Sequence variants of a minibinder against a bacterial HicB-like antitoxin

The target was a bacterial HicB-like antitoxin domain-containing protein.

Target sequence: MTKSYTYRTIIEPDGKFFHGYVPALSGCHTFGKTIAETKRHLKDAIEVYIESLIQEKKIIPSDASFESFETVSFPYPHKVYA

Starting binder sequence: LEGLKRKLRAQMAELEELAKKHPQFADKVADRKKQLDELVKMPPSRRVENAMKMLIRMREELIKKIRAN

The effect of each mutation was inferred by modelling, so structures and outcomes alike were computed, not measured.

1. Judged against the starting binder, the D31E variant's predicted hold was about the same. In binder helix 2, Glu31 retained the aspartate's salt bridge to target Arg40 and its proximity to the like-charged target Asp44. The longer side chain apparently changed little.

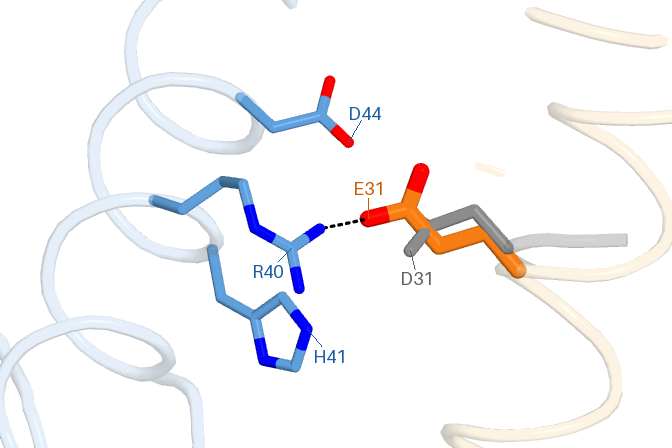
D31E beside target Arg40, His41 and Asp44, with the old side chain gray, the new one orange and target residues blue. The close-ups each come from a single predicted structure, whose polar contacts are dashed; the text counts only contacts that most of the models share.

2. L39Y+R57Q+E61G likely made the binder much looser than the working design, still the starting sequence. Tyr39 in helix 2 kept leucine's packing on target Phe31 and added hydrogen bonds to its backbone and to target Thr30. In helix 3, however, Gln57 lost packing on target Tyr49, and Gly61 lost target Val48. These losses, and glycine's tendency to destabilize helices, may have outweighed the new bonds.

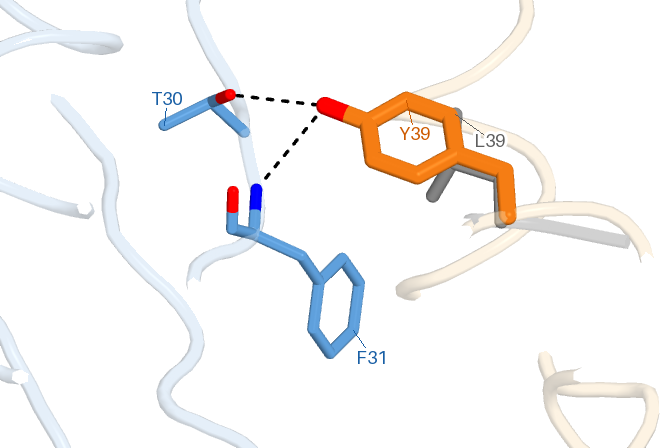
L39Y beside target Thr30 and Phe31.

3. All told, the M42R+N50S variant was predicted to bind more weakly. Binder loop residue Met42 had lain against target Phe17 and Phe31. Arg42 kept Phe17 and formed a salt bridge and backbone hydrogen bond with target Asp14, but left Phe31. Since Ser50 in helix 3 preserved the contact with target His29, reduced aromatic packing was a plausible cause.

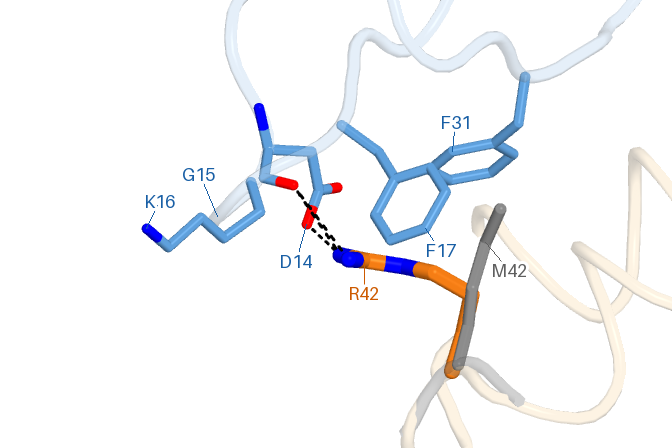
M42R with target Asp14, Gly15, Lys16, Phe17 and Phe31.

4. Predicted affinity after R47E+R57P+M58P was sharply reduced. No reliable binding arrangement emerged, so the new contacts were unknown. Binder Arg47 had paired with target Glu12 and Asp14, which would probably repel a glutamate. Consecutive prolines could also have broken helix 3, where Arg57 had met target Tyr49 and Met58 had met target Asp44, Ala45 and Val48.

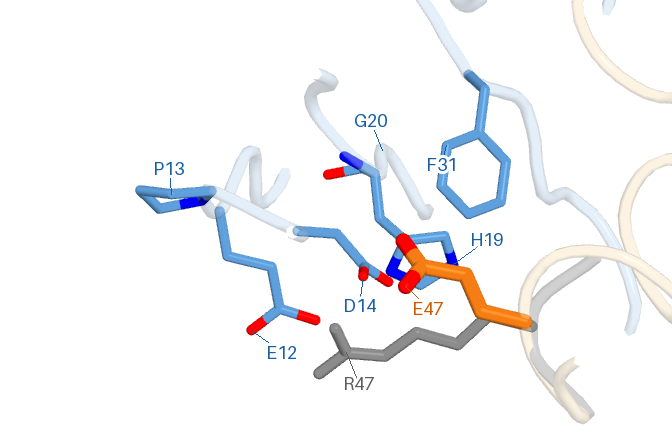
R47E, overlaid on the earlier design's pose, with target Glu12, Pro13, Asp14, His19, Gly20 and Phe31.

5. The binder bearing R47Q underperformed the working design in the predictions. Gln47 still rested on target His19 and Phe31 and gained a hydrogen bond to target His29, but both salt bridges disappeared. This single mutation suggested that the acidic Glu12 and Asp14 pair favored a positive partner.

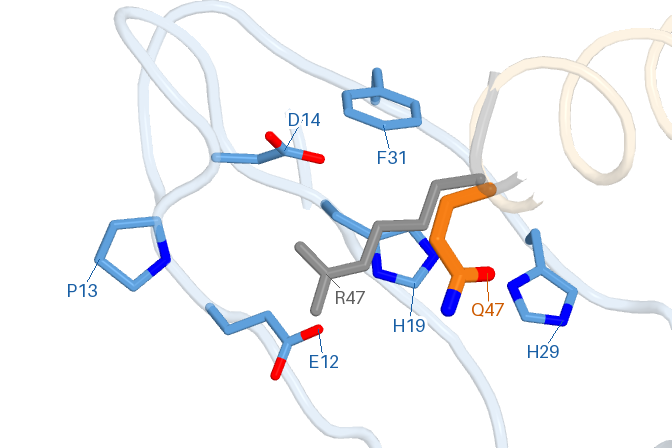
R47Q with target Glu12, Pro13, Asp14, His19, His29 and Phe31.

6. Modelled binding after D31E+E38V+A51V was weaker. Val38 in helix 2 exchanged a salt bridge with target Lys33 for packing on target Phe17 and Phe31. Val51 in helix 3 touched target His29 and Thr30, whereas alanine had touched Thr30 and Phe31. Binder Arg47 and Val48 also lost Phe31, and the bridges to target Glu37 and Arg40 broke. D31E alone had been tolerated, which cast suspicion on the valines, perhaps through crowding.

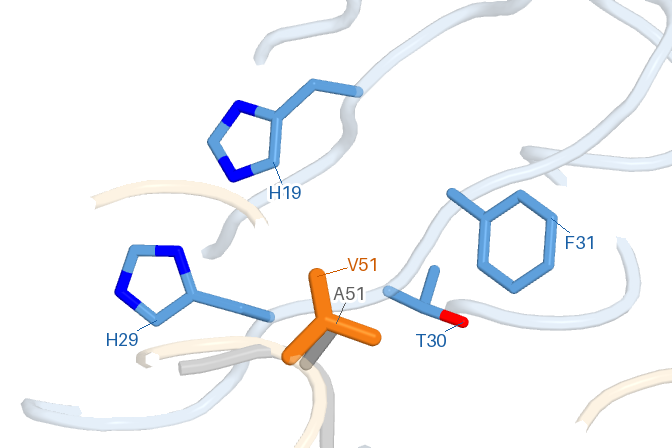
A51V with target His19, His29, Thr30 and Phe31.

7. Judged against the working design, the R32Y variant's predicted hold was firmer. In helix 2, a salt bridge to target Asp44 gave way to a hydrogen bond with the same residue. The more rigid tyrosine may have presented its donor at less conformational cost than arginine. This variant became the working design.

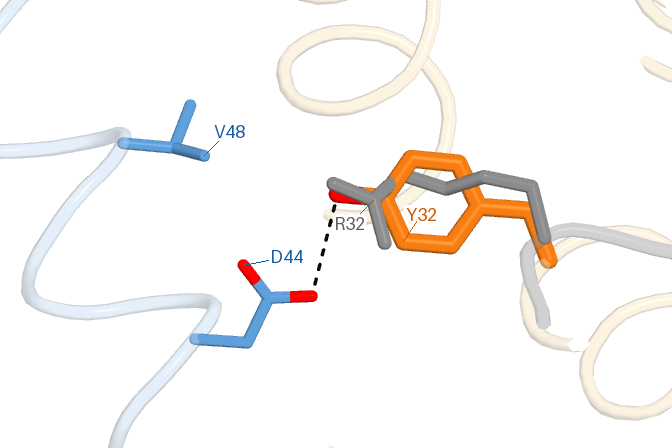
R32Y beside target Asp44 and Val48.

8. N50A+R57L+E61M likely made the binder tighter. Ala50 kept the contact with target His29. Leu57 settled against target Ser52, whereas arginine had by then only grazed the surface. Met61 extended glutamate's contact with target Val48 to Glu51, Ser52 and Gln55. Uncharged, helix-favoring residues seemed to suit this target helix, although their contributions were not separated. All three mutations were carried forward.

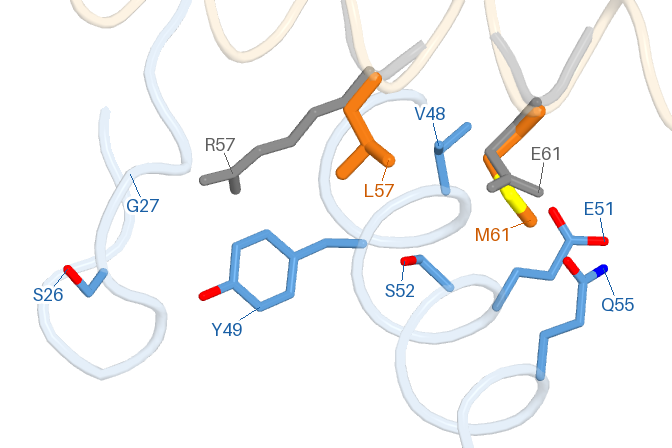
E61M and R57L with target Ser26, Gly27, Val48, Tyr49, Glu51, Ser52 and Gln55.

9. Overall, the K34R+A51E+L57T variant was predicted to bind more weakly. Binder Glu51 hydrogen-bonded to target His19 but put a negative charge near target Asp14, where alanine had carried none. Thr57 lost target Ser52. Arg34 in helix 2 made no lasting contact, whereas lysine had sat near target Lys33, and binder Glu38 lost its bridge to that residue. Both repulsion and lost packing could have contributed.

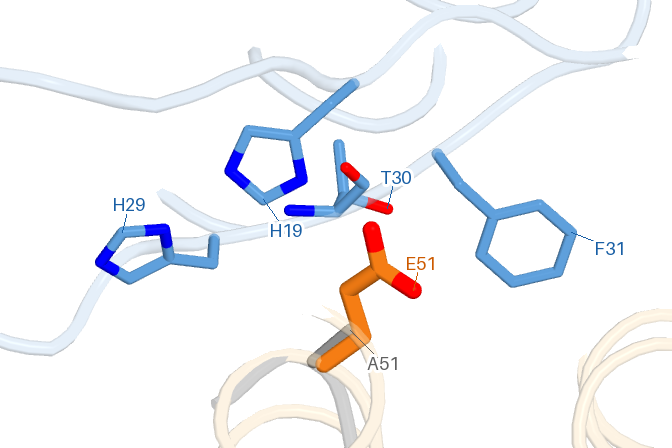
A51E with target His19, His29, Thr30 and Phe31.

10. Predicted affinity after R47I was reduced. Isoleucine preserved packing on target His19 and Phe31 but could not pair with target Glu12 or Asp14. Together with R47Q, this implied that packing without a positive charge was insufficient here.

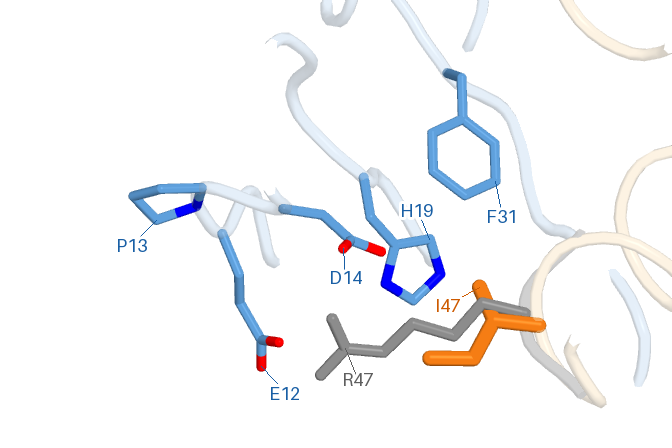
R47I with target Glu12, Pro13, Asp14, His19 and Phe31.

11. The binder bearing K34L+E38Q+R47W fell far short of the working design in the predictions. Trp47 hydrogen-bonded to target Asp14 and kept His19 and Phe31, but lacked arginine's salt bridges. Gln38 left target Lys33 for Phe17 and Phe31, and Leu34 made no persistent contact. Binder Tyr32 also lost its hydrogen bond, and binder Val48 and Ala51 lost Phe31. Tryptophan's bulk may have displaced the binder, compounding the lost charge pairs.

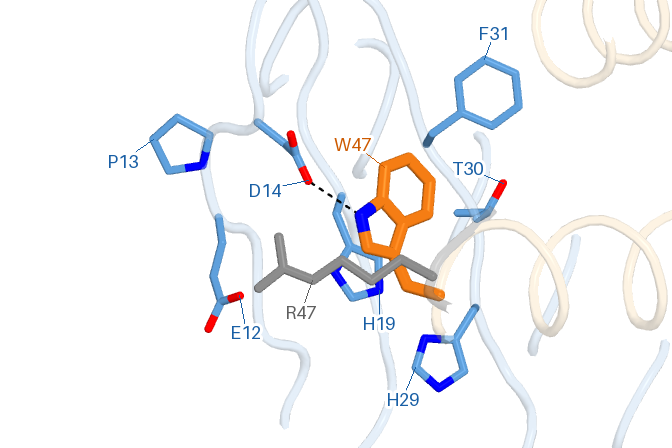
R47W with target Glu12, Pro13, Asp14, His19, His29, Thr30 and Phe31.

12. Modelled binding after D31S+E38L was weaker. Ser31 gave up the bridge to target Arg40 and only brushed target His41. Leu38 lay against target Phe17, Phe31 and Gly32 instead of pairing with Lys33. The added hydrophobic contact apparently did not repay the loss of these salt bridges.

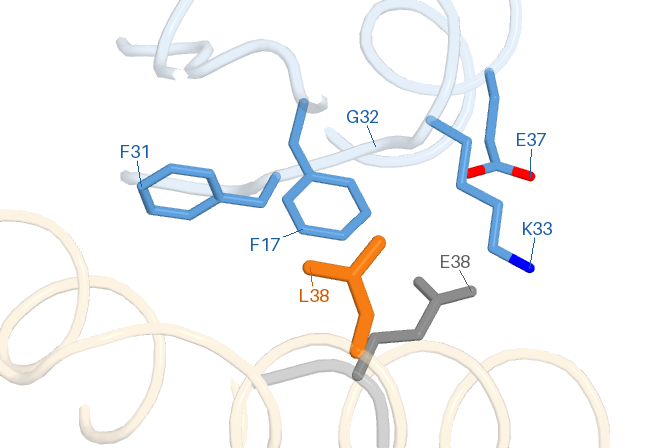
E38L with target Phe17, Phe31, Gly32, Lys33 and Glu37.

13. Judged against the working design, the R59E+I66M variant's predicted hold was firmer. Neither helix 3 position consistently touched the target before or after mutation. Binder Ala51 gained contact with target His29, but so had it in poorer variants, leaving the result unexplained by contacts. Both mutations entered the working design.

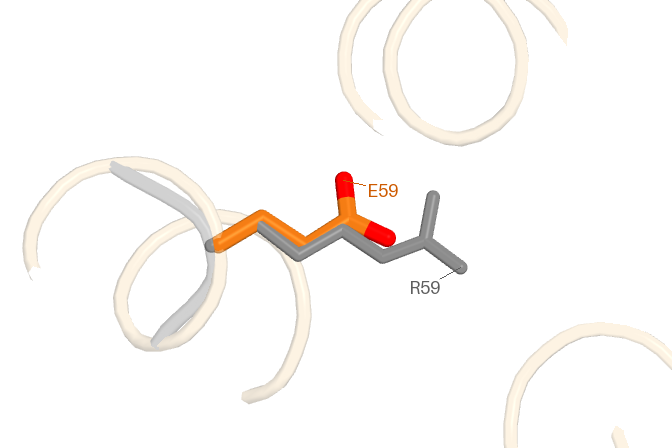
R59E, with no target residue near enough to be drawn.

14. Q35N+M61T+K64Y likely made the binder looser. In helix 2, the shorter Asn35 only skimmed target His41, on which glutamine had packed. Thr61 retained target Val48 but lost Glu51, Ser52 and Gln55. Tyr64 in helix 3, like lysine, scarcely reached target Gln55. Reduced reach at binder positions 35 and 61 was a reasonable explanation.

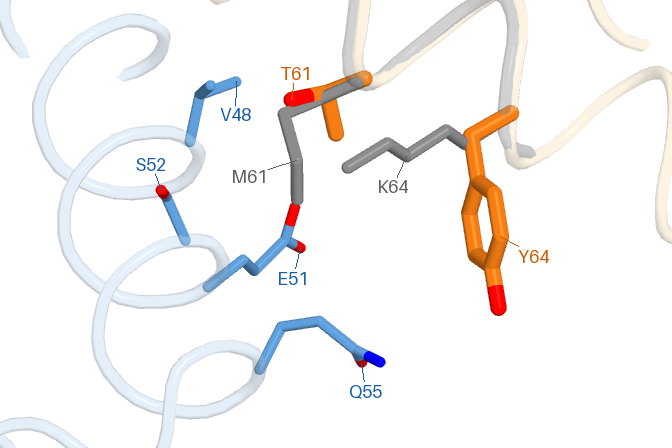
M61T and K64Y with target Val48, Glu51, Ser52 and Gln55.

15. Taken together, Y32F+M42F+K65E was predicted to weaken binding greatly. Phe32, lacking the hydroxyl, lost the hydrogen bond to target Asp44. Glu65 in helix 3 reversed the charge that had paired with target Glu51. Phe42 kept methionine's contacts with target Phe17 and Phe31, but binder Arg47 and Val48 slipped off Phe31. Lost polar pairings and crowding were both possible causes.

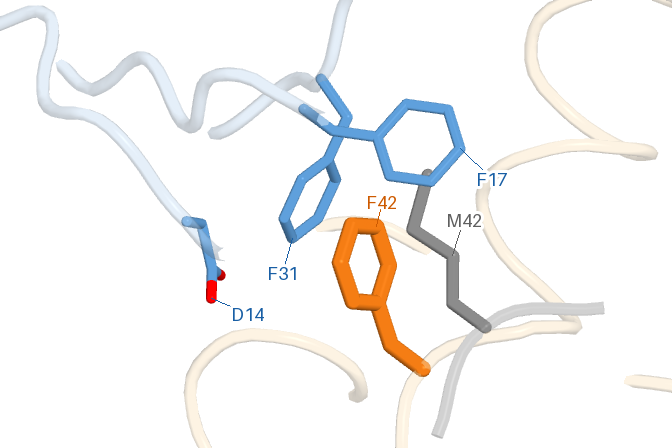
M42F with target Asp14, Phe17 and Phe31.

16. Predicted affinity after D31W was essentially unchanged. Tryptophan gave up the salt bridge but lay across target Arg40, His41 and Asp44, while binder Met58 lost contact with Asp44. New packing and relief of the repulsion from Asp44 may have balanced these losses. The working design kept Asp31.

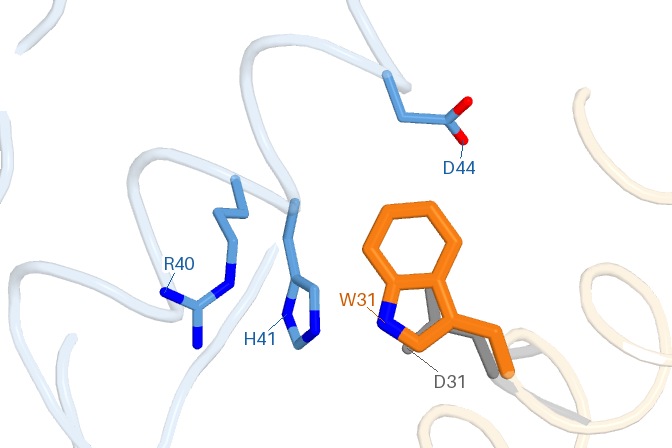
D31W beside target Arg40, His41 and Asp44.

17. The binder bearing D31Y+L57S underperformed the working design in the predictions. Tyr31 traded the bridge to target Arg40 for packing on target His41 and Asp44. Ser57 lost target Ser52 and only grazed target Val48. Because position 31 had tolerated another aromatic residue, losing Leu57 was the likelier cause, though it was not tested alone.

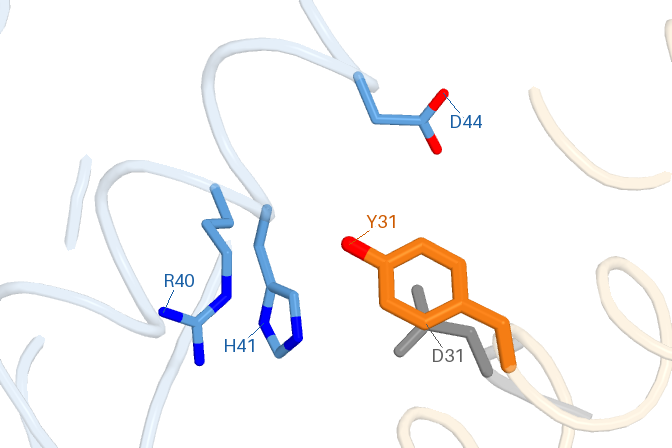
D31Y beside target Arg40, His41 and Asp44.

18. Modelled binding after L39Q was about the same. Glutamine lost leucine's contact with target Phe31, while binder Glu38 gained packing on target Phe17 and lost it on Lys33. Other binder residues still covered Phe31, which may have made Leu39 dispensable. The mutation was not carried forward.

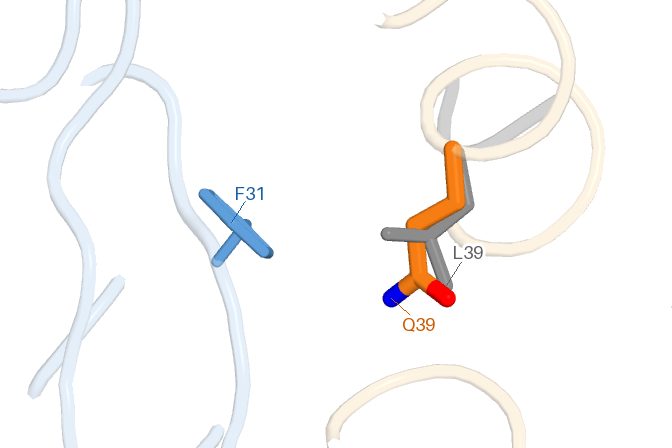
L39Q beside target Phe31.

The best design was variant 13, which carried R32Y+N50A+R57L+R59E+I66M together with E61M. It was predicted to bind far better than the starting binder, with a confidently modelled interface.

Final binder sequence: LEGLKRKLRAQMAELEELAKKHPQFADKVADYKKQLDELVKMPPSRRVEAAMKMLILMEEMLIKKMRAN

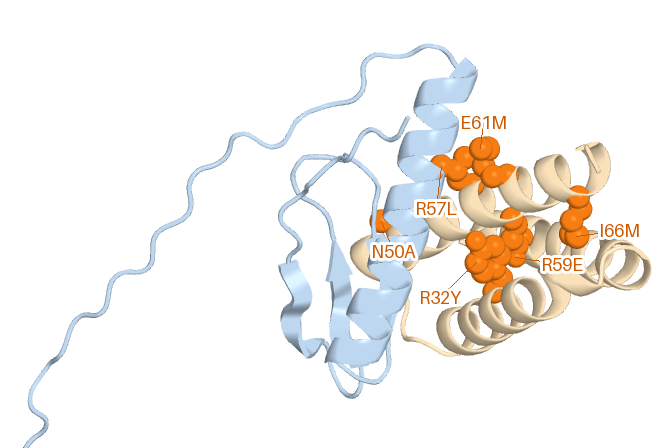
The final complex, with the target pale blue, the binder pale orange and side chains differing from the start as orange spheres.

Against the target's strands, the predictions favored arginine at binder position 47, pairing with target Glu12 and Asp14 while packing on His19 and Phe31. Glutamine and isoleucine each fell short there. Binder Met42, Val48 and a small Ala51 completed the cover of target Phe31.

Along the target helix running from Glu37 to Gln55, the predictions favored tyrosine at binder position 32, hydrogen-bonded to target Asp44, and hydrophobic side chains with good reach: Leu57 and Met61, alongside Met58 and the never-mutated Met54. They also favored keeping binder Gln35 on target His41, Glu38 paired with target Lys33, and Lys65 paired with target Glu51. Apart from Tyr32, these preferences rested on combined mutations, as did the gain from Glu59 and Met66 outside the interface. Binder position 31 tolerated glutamate or tryptophan, and position 39 glutamine.

The predictions argued against removing the charge at binder position 47 and, less directly, against enlarging Ala51, shortening residues 57 and 61, or placing proline or glycine in helix 3.